A binder for this site had to meet two chemical demands at once: covering exposed hydrophobic side chains while accommodating the backbone amides, carbonyls and charged groups between them, which give up water only at a cost. The target was a pyrroline-5-carboxylate reductase catalytic N-terminal domain-containing protein from Leuconostoc, and the binder was a helical miniprotein of 69 residues.

The target sequence was: MTIAIIGAGNIGRAIATNLSKHGQQFLLANRTVSKAKHLADEIGDNATVVTVEEAIDQADTIILAIFFADEKQLIEKYQQQLASKLVIDPSNPISFDATGTMSRTLPDGVSAGSEIKKLLLADTLYAKAFGSLDAKTLIAGGDYQDSQVILYFAADTSKAIDKVSELITNAGFAPKLVGTVDESALDIEVGGALHQMGGLNGAVPTLDSVK

The starting binder sequence was: ETLEEALEEFMSKYLSGEQVQALLKDYAESSNDPAVMRKVAKAIRDVHGEDNEEVNQAIIDFAQKNFDD

Predicted structure:
């Protein structure tokens, strides 16, 4: 499994930091190259800086740790090159207004994960993952109060489920499949029943707390 | 740059030092709750007007950059 992280923002940093702590090597790309280089300098030898195009060409598993709107543009641009790859999507469809209020950018009941999946070719595997905890919780890692932190994910095929479960485990977290993308991604997006800024009400879910 | 440092720098453009310190204290005590952006936006808009388009856009841009990820 050749892993690429596209995006050196808060979520990309959290994922990269936790993968590196557990000895997982990965390609790291960011639109602003200097941000990828700075993060790789902090992380060390497990991160290899490449361009976005190189990451897409070389990896079989691609984490799109970028804003939801930018993710749609990237997928439209690289749709053919993403064929036969696994795309992992931590994004949330959010915006802020001038009052500082955060809201979803999609109508009620419309899943961001379902909408992103529609943009992919049939041969491209997709999973919704890494987006159910805020970046501060995610970067802190998979050990919390003597238990392992759960990362919920949604995926449609046994191949995607197996790859995402391995990746989440390699990041130090406990993977927990919640269902298919169309049935369950909405639950793990912002406002959803299993989202930290939703039904979890700020809680950090662990194997001990969720039994 | 930490979120607290970014927030201090941003607020200092629009608010008095006293207001900035009060909001940073609230932020630290609230365990970095994203709701801090509503408090920051309210304080800035109370001083500069709710219809100030330049200030409103600056609030949106800051929040989008620092809390959308």
């Amino acid at each position: 499994m050749t892993i690429a992280i596209i995006g050196a923002g808060n979520i990309g940093r959290a994922i990269a930091t936790n993968l590196s702590k557990h000895g997982q090597q990965f390609l790291l790309a960011n639109r602003t190259v200097s941000k990828a280089k700075h993060l790789a300098d902090e992380i060390g030898d497990n991160a290899t800086v490449v361009t976005v195009e190189e990451a897409i060409d070389q990896a079989d598993t691609i984490i799109l740790a970028i804003f939801f709107a930018d993710e749609k543009q990237l997928i439209e641009k690289y749709q053919q090159q993403l064929a036969s790859k696994l795309v992992i999507d931590p994004s949330n469809p959010i915006s802020f207004d001038a009052t500082g209020t955060m809201s979803r950018t999609l109508p009620d009941g419309v899943s961001a994960g379902s909408e992103i999946k529609k943009l992919l070719l049939a041969d491209t595997l997709y999973a919704k993952a890494f987006g159910s905890l805020d970046a501060k919780t995610l970067i802190a890692g998979g050990d919390y109060q003597d238990s392992q932190v759960i990362l919920y994910f949604a995926a449609d095929t046994s191949k995607a489920i197996d790859k995402v479960s391995e990746l989440i485990t390699n990041a130090g977290f406990a993977p927990k499949l919640v269902g298919t993308v169309d049935e369950s991604a909405l639950d793990i997006e912002v406002g959803g029943a299993l989202h930290q800024m939703g039904g979890l009400n700020g809680a950090v879910p662990t194997l001990d707390s969720v039994k | 740059e930490t979120l607290e440092e970014a927030l201090e720098e941003f607020m200092s453009k629009y608010l008095s030092g006293e207001q900035v310190q009060a909001l940073l204290k609230d932020y630290a005590e609230s365990s970095n709750d994203p709701a801090v952006m509503r408090k920051v936006a309210k304080a800035i808009r109370d001083v500069h007007g709710e219809d100030n388009e330049e200030v409103n856009q600056a609030i949106i841009d800051f929040a989008q950059k620092n809390f959308d990820d």

All structures and binding outcomes described here were predicted computationally rather than measured. Each mutant was made from the best design so far, called the template, and was compared with it.

The swap I59L, in helix 4 of the binder, was strongly disfavored by the calculation. Ile59 had rested against Ala98 in a target loop, whereas the mutant could not be placed reliably on the target. Since leucine and isoleucine are isomers, side-chain shape probably mattered here more than size.

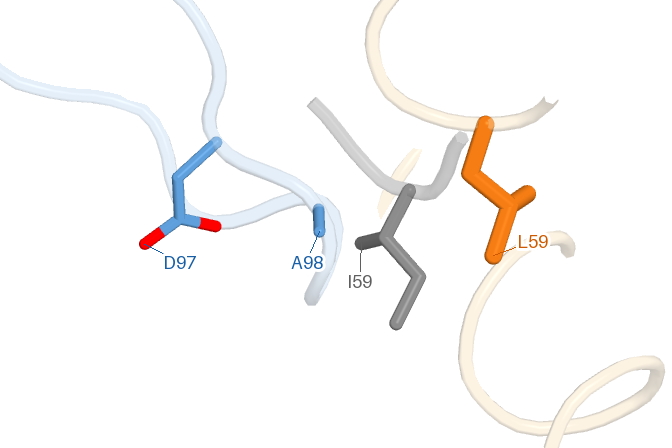
I59L beside target Asp97 and Ala98, with the old side chain in gray, the new one in orange and target residues in blue. These views use one predicted model apiece and draw its polar contacts as dashes; the text counts only contacts that most of the models share.

A63V, one turn along the same helix, was predicted to weaken binding. Ala63 had touched target Phe96, and no dependable binding mode emerged with valine. Valine branches at its β-carbon, which may have crowded the helix backbone, although the uncertain model could not confirm this.

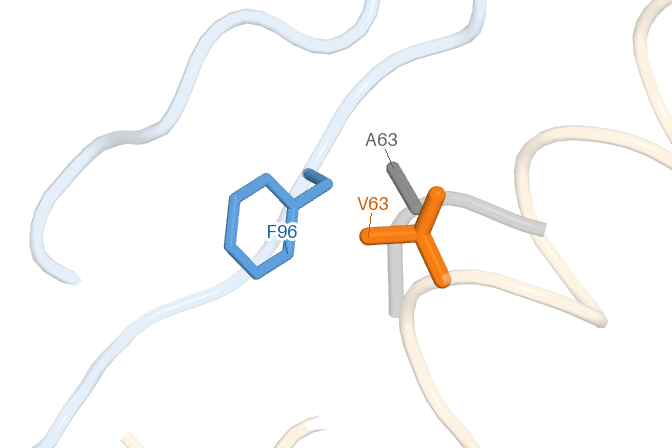
A63V next to target Phe96.

In helix 3, R45V was predicted to be very harmful. Arg45 had lain against target Ala98, and the placement of the mutant was uncertain. Valine plausibly lacked both the reach of arginine and its preference for a helix.

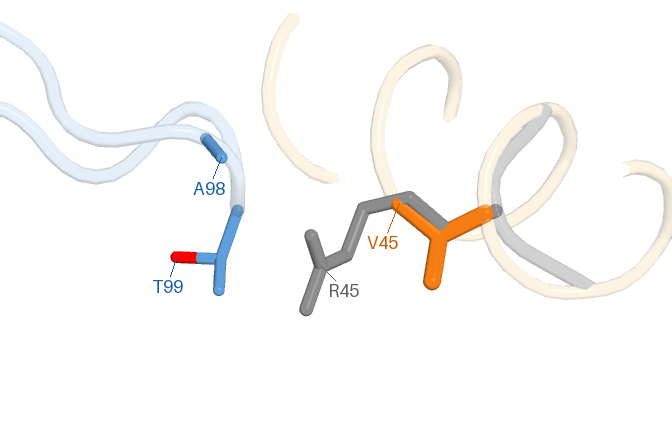
R45V laid onto the template's pose, with target Ala98 and Thr99.

Predicted binding was improved by D69Q, at the binder's C-terminus. Asp69 had contacted target Gly9, Asn10, Ile11 and Phe67, with hydrogen bonds to the backbone of Asn10 and Ile11, while Gln69 lay against target Ser91 instead. These contacts did not explain the gain, though a neutral amide may have been cheaper to withdraw from water than a carboxylate. This mutant became the template.

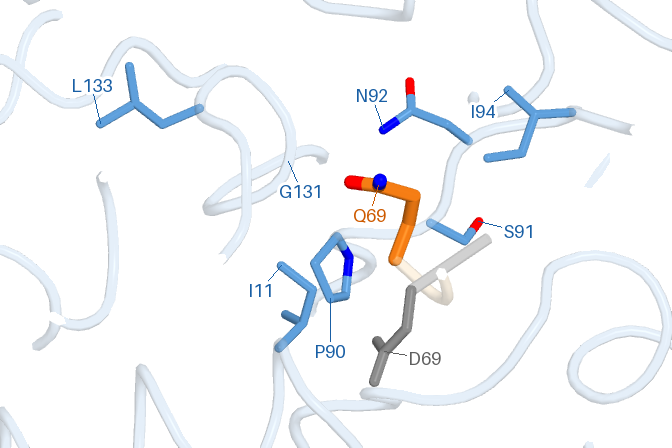
D69Q among target residues including Ile11, Ser91 and Asn92.

I60Y, in helix 4, was expected to hurt badly. Ile60 had fitted against target Asp97 and Ala98, but the tyrosine mutant gave no trustworthy arrangement of the complex. The rigid ring was presumably a poor match for the contour of this surface.

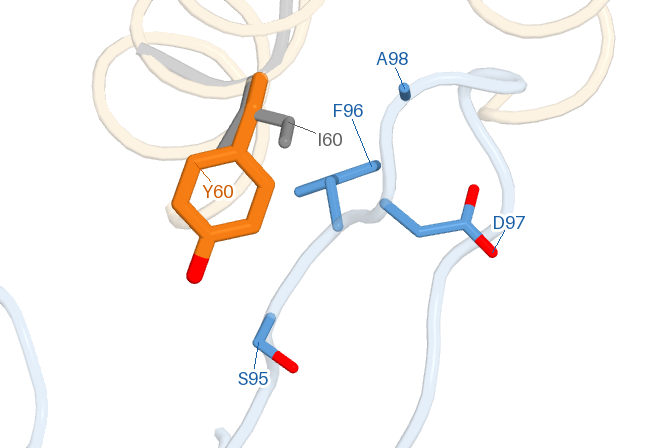
I60Y superimposed on the template's pose, with target Ser95 through Ala98.

At the same position, I60L sharply reduced predicted binding. Leucine still met target Asp97 and Ala98, but binder Gln64 lost its hydrogen bond to the backbone of target Phe96. The two swaps together suggested that the particular shape of isoleucine helped to seat helix 4.

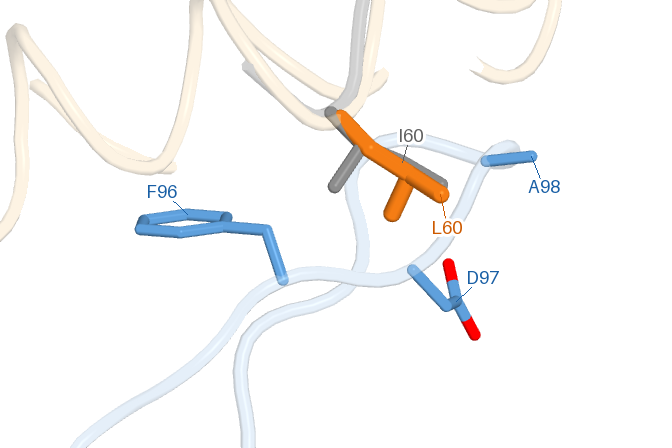
I60L beside target Phe96, Asp97 and Ala98.

The double mutant E29M and R38V left predicted binding essentially unchanged. In helix 2, Glu29 had only grazed target Lys136, and methionine found no lasting partner. In helix 3, the contact of Arg38 with target Gly100 gave way to faint contacts between valine and Thr99, Gly100 and Thr101. Neither original side chain appeared essential, and neither swap was kept.

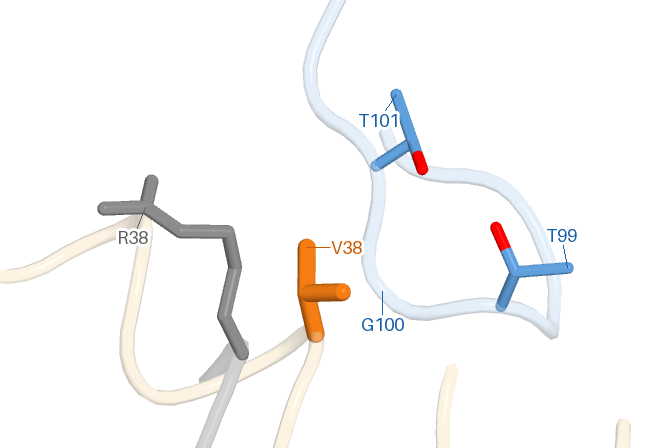
R38V near target Thr99, Gly100 and Thr101.

The helix 4 swap Q64I was predicted to weaken binding greatly. Gln64 had leaned on target Ser95 and hydrogen-bonded to the backbone of Phe96, whereas isoleucine merely brushed target Phe67 and Phe96. A hydrocarbon side chain cannot satisfy the polar backbone of a strand, which probably accounted for the penalty.

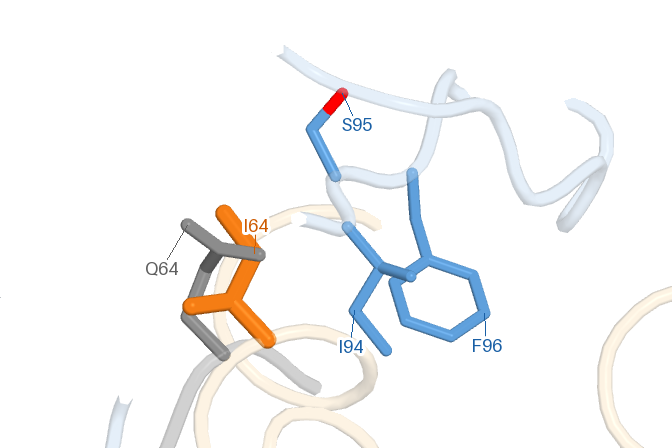
Q64I alongside target Ile94, Ser95 and Phe96.

P34G and D68A, made together, were strongly favored by the calculation. Pro34 in helix 3 had contacted target Met102 and Met197, while glycine scarcely reached Met197. In the binder's tail, Asp68 had lain against target Phe67, and alanine settled on target Ile94 and Phe96. Binder Arg45 also gained a contact with target Thr99, and binder Gln69 a hydrogen bond to the backbone of target Ala65. Removing a charge from hydrophobic surroundings was a plausible cause, but neither swap was tested alone. Both entered the template.

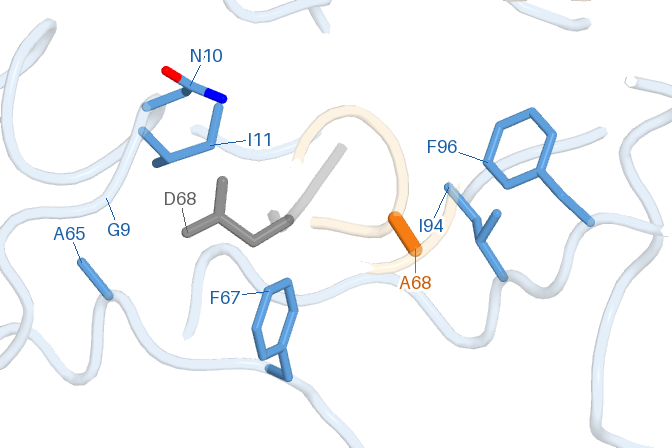
D68A with surrounding target residues, including Phe67, Ile94 and Phe96.

S31N, in the loop before helix 3, was predicted to be harmless but brought no advantage. Ser31 had made only glancing contacts with target Asp134, Thr137, Gln196 and Gly202. Asparagine hydrogen-bonded to target Tyr144, bonded through its backbone to Gln196 and touched Val204. The new bonds may only have repaid the cost of displacing water, and serine was retained.

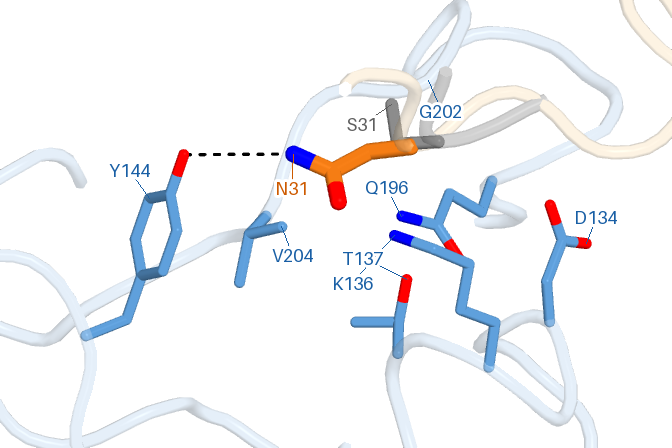
S31N among target residues including Tyr144, Gln196 and Val204.

A63L was predicted to strengthen binding and was carried forward. Like alanine, leucine contacted target Phe96. Elsewhere, the backbone of binder Ser31 gained a hydrogen bond to target Gln196, binder Asn32 gained one to the backbone of target Asn201, and binder Arg38 lost contact with target Thr101. Leucine branches farther from the backbone than valine, so it could plausibly cover the aromatic ring without straining the helix.

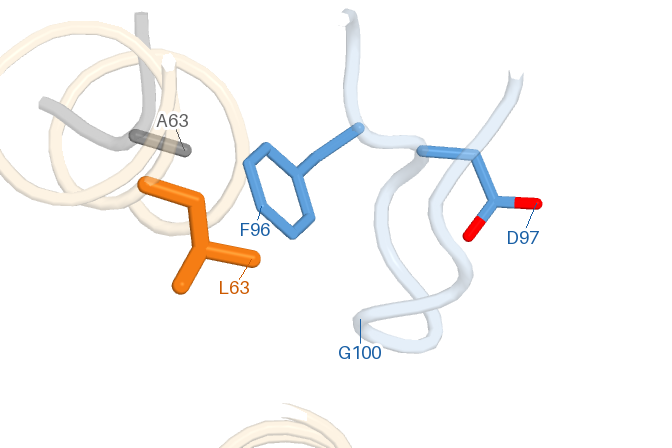
A63L with target Phe96, Asp97 and Gly100.

G34L was disfavored by the calculation. Glycine had hardly touched target Gly100 in this template, while leucine reached target Phe96, Met102 and Met197. However, binder Ser31 and Asn32 lost their hydrogen bonds to target Gln196, Gly202 and Asn201. The added bulk seemed to buy hydrophobic contact at the expense of the neighboring loop's fit.

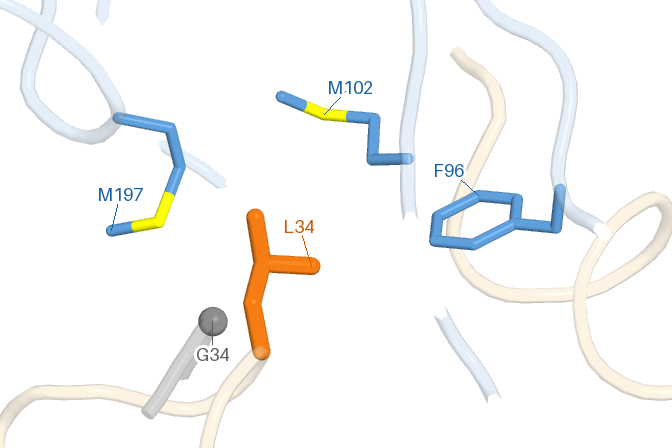
G34L beside target Phe96, Met102 and Met197.

With R38M, predicted binding was about the same, and the template stood. Methionine lay against target Gly100 as arginine had, suggesting again that the positive charge contributed little at this position.

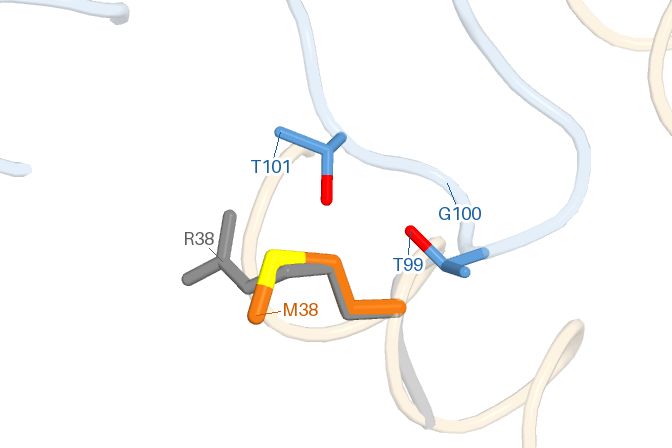
R38M next to target Thr99, Gly100 and Thr101.

Q69N was computed to be neutral and was not adopted. In this template, Gln69 contacted target Asn10, Ile11 and Phe67, hydrogen-bonded to the backbone of Ile11, and bonded through its own backbone to target Asn92. Asparagine kept only the packing against Ile11 and the bond to Asn92. The absence of side-chain charge therefore seemed more important than length.

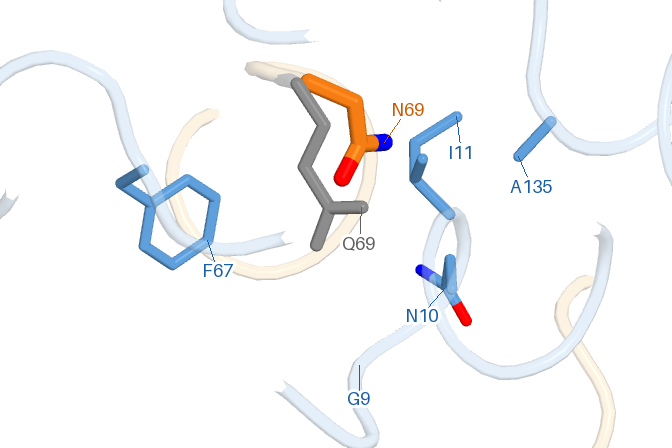
Q69N near target residues including Asn10, Ile11 and Phe67.

D33V, at the start of helix 3, was predicted to be helpful. Asp33 had formed a salt bridge with target Lys136 but also sat close to the like charge of target Asp134. Valine kept contact with both and added target Met197. Relief of repulsion and new hydrophobic packing apparently outweighed the lost salt bridge, and the swap joined the template.

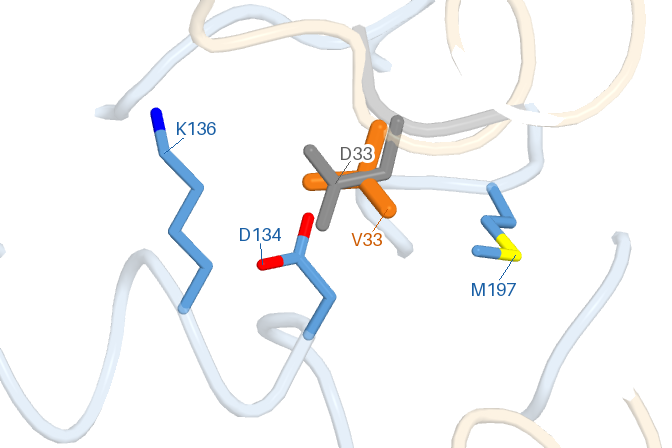
D33V with target Asp134, Lys136 and Met197.

The pair M11L and A68G was expected neither to help nor to hurt. Position 11, in helix 1, had no persistent target contact with either side chain. Glycine traded the packing of Ala68 against target Ile94 and Phe96 for marginal contacts with these and with target Phe67 and Asn92. Meanwhile, binder Leu3 reached target Lys136, and binder Gln64 exchanged its contact with target Ser95 for a hydrogen bond to the backbone of Ile94. These shifts may have offset one another, and the pair was not kept.

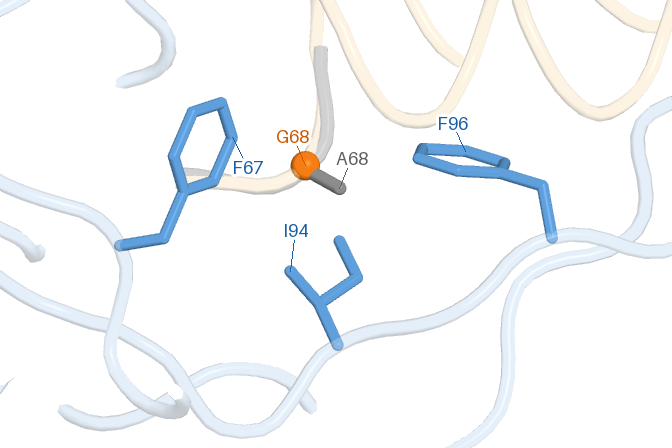
A68G beside target Phe67, Ile94 and Phe96.

The best design of the series carried D33V, P34G, A63L, D68A and D69Q. The calculation favored it by a wide margin over the starting binder, and its interface was modelled with confidence.

Its sequence was: ETLEEALEEFMSKYLSGEQVQALLKDYAESSNVGAVMRKVAKAIRDVHGEDNEEVNQAIIDFLQKNFAQ

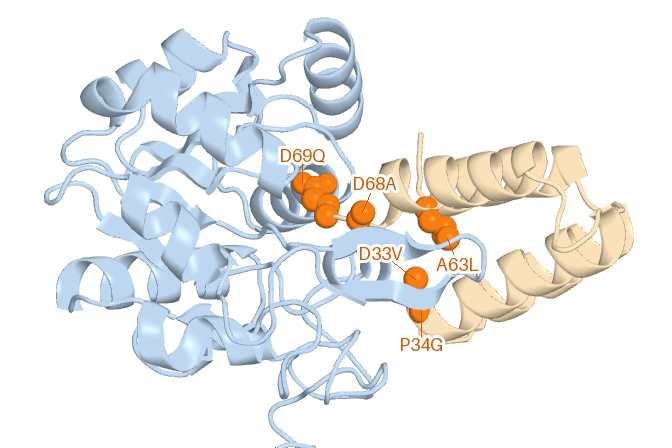
The whole final complex, with the target in pale blue, the binder in pale orange and side chains that differ from the start as orange spheres.

Overall, the predictions favored a binder closely fitted to the target segment from Ile94 to Thr99. On the binder, this meant isoleucine at positions 59 and 60 against target Ala98, the long side chain of Arg45 beside target Thr99, Leu63 joining binder Phe67 on target Phe96, and Gln64 hydrogen-bonding to the strand backbone. In the tail, they favored a small uncharged residue at 68 and a neutral amide at 69. Around target Asp134, Lys136 and Met197, the preferred arrangement was a nonpolar residue at binder position 33 and glycine at 34, with binder Ser31 and Asn32 hydrogen-bonded to the adjacent target loop. Position 38 was comparatively tolerant. The predictions argued against aspartate near target Asp134 or at the C-terminus, valine at 45 or 63, leucine at 34, a hydrophobic replacement for Gln64, and even an isomeric swap at 59 or 60.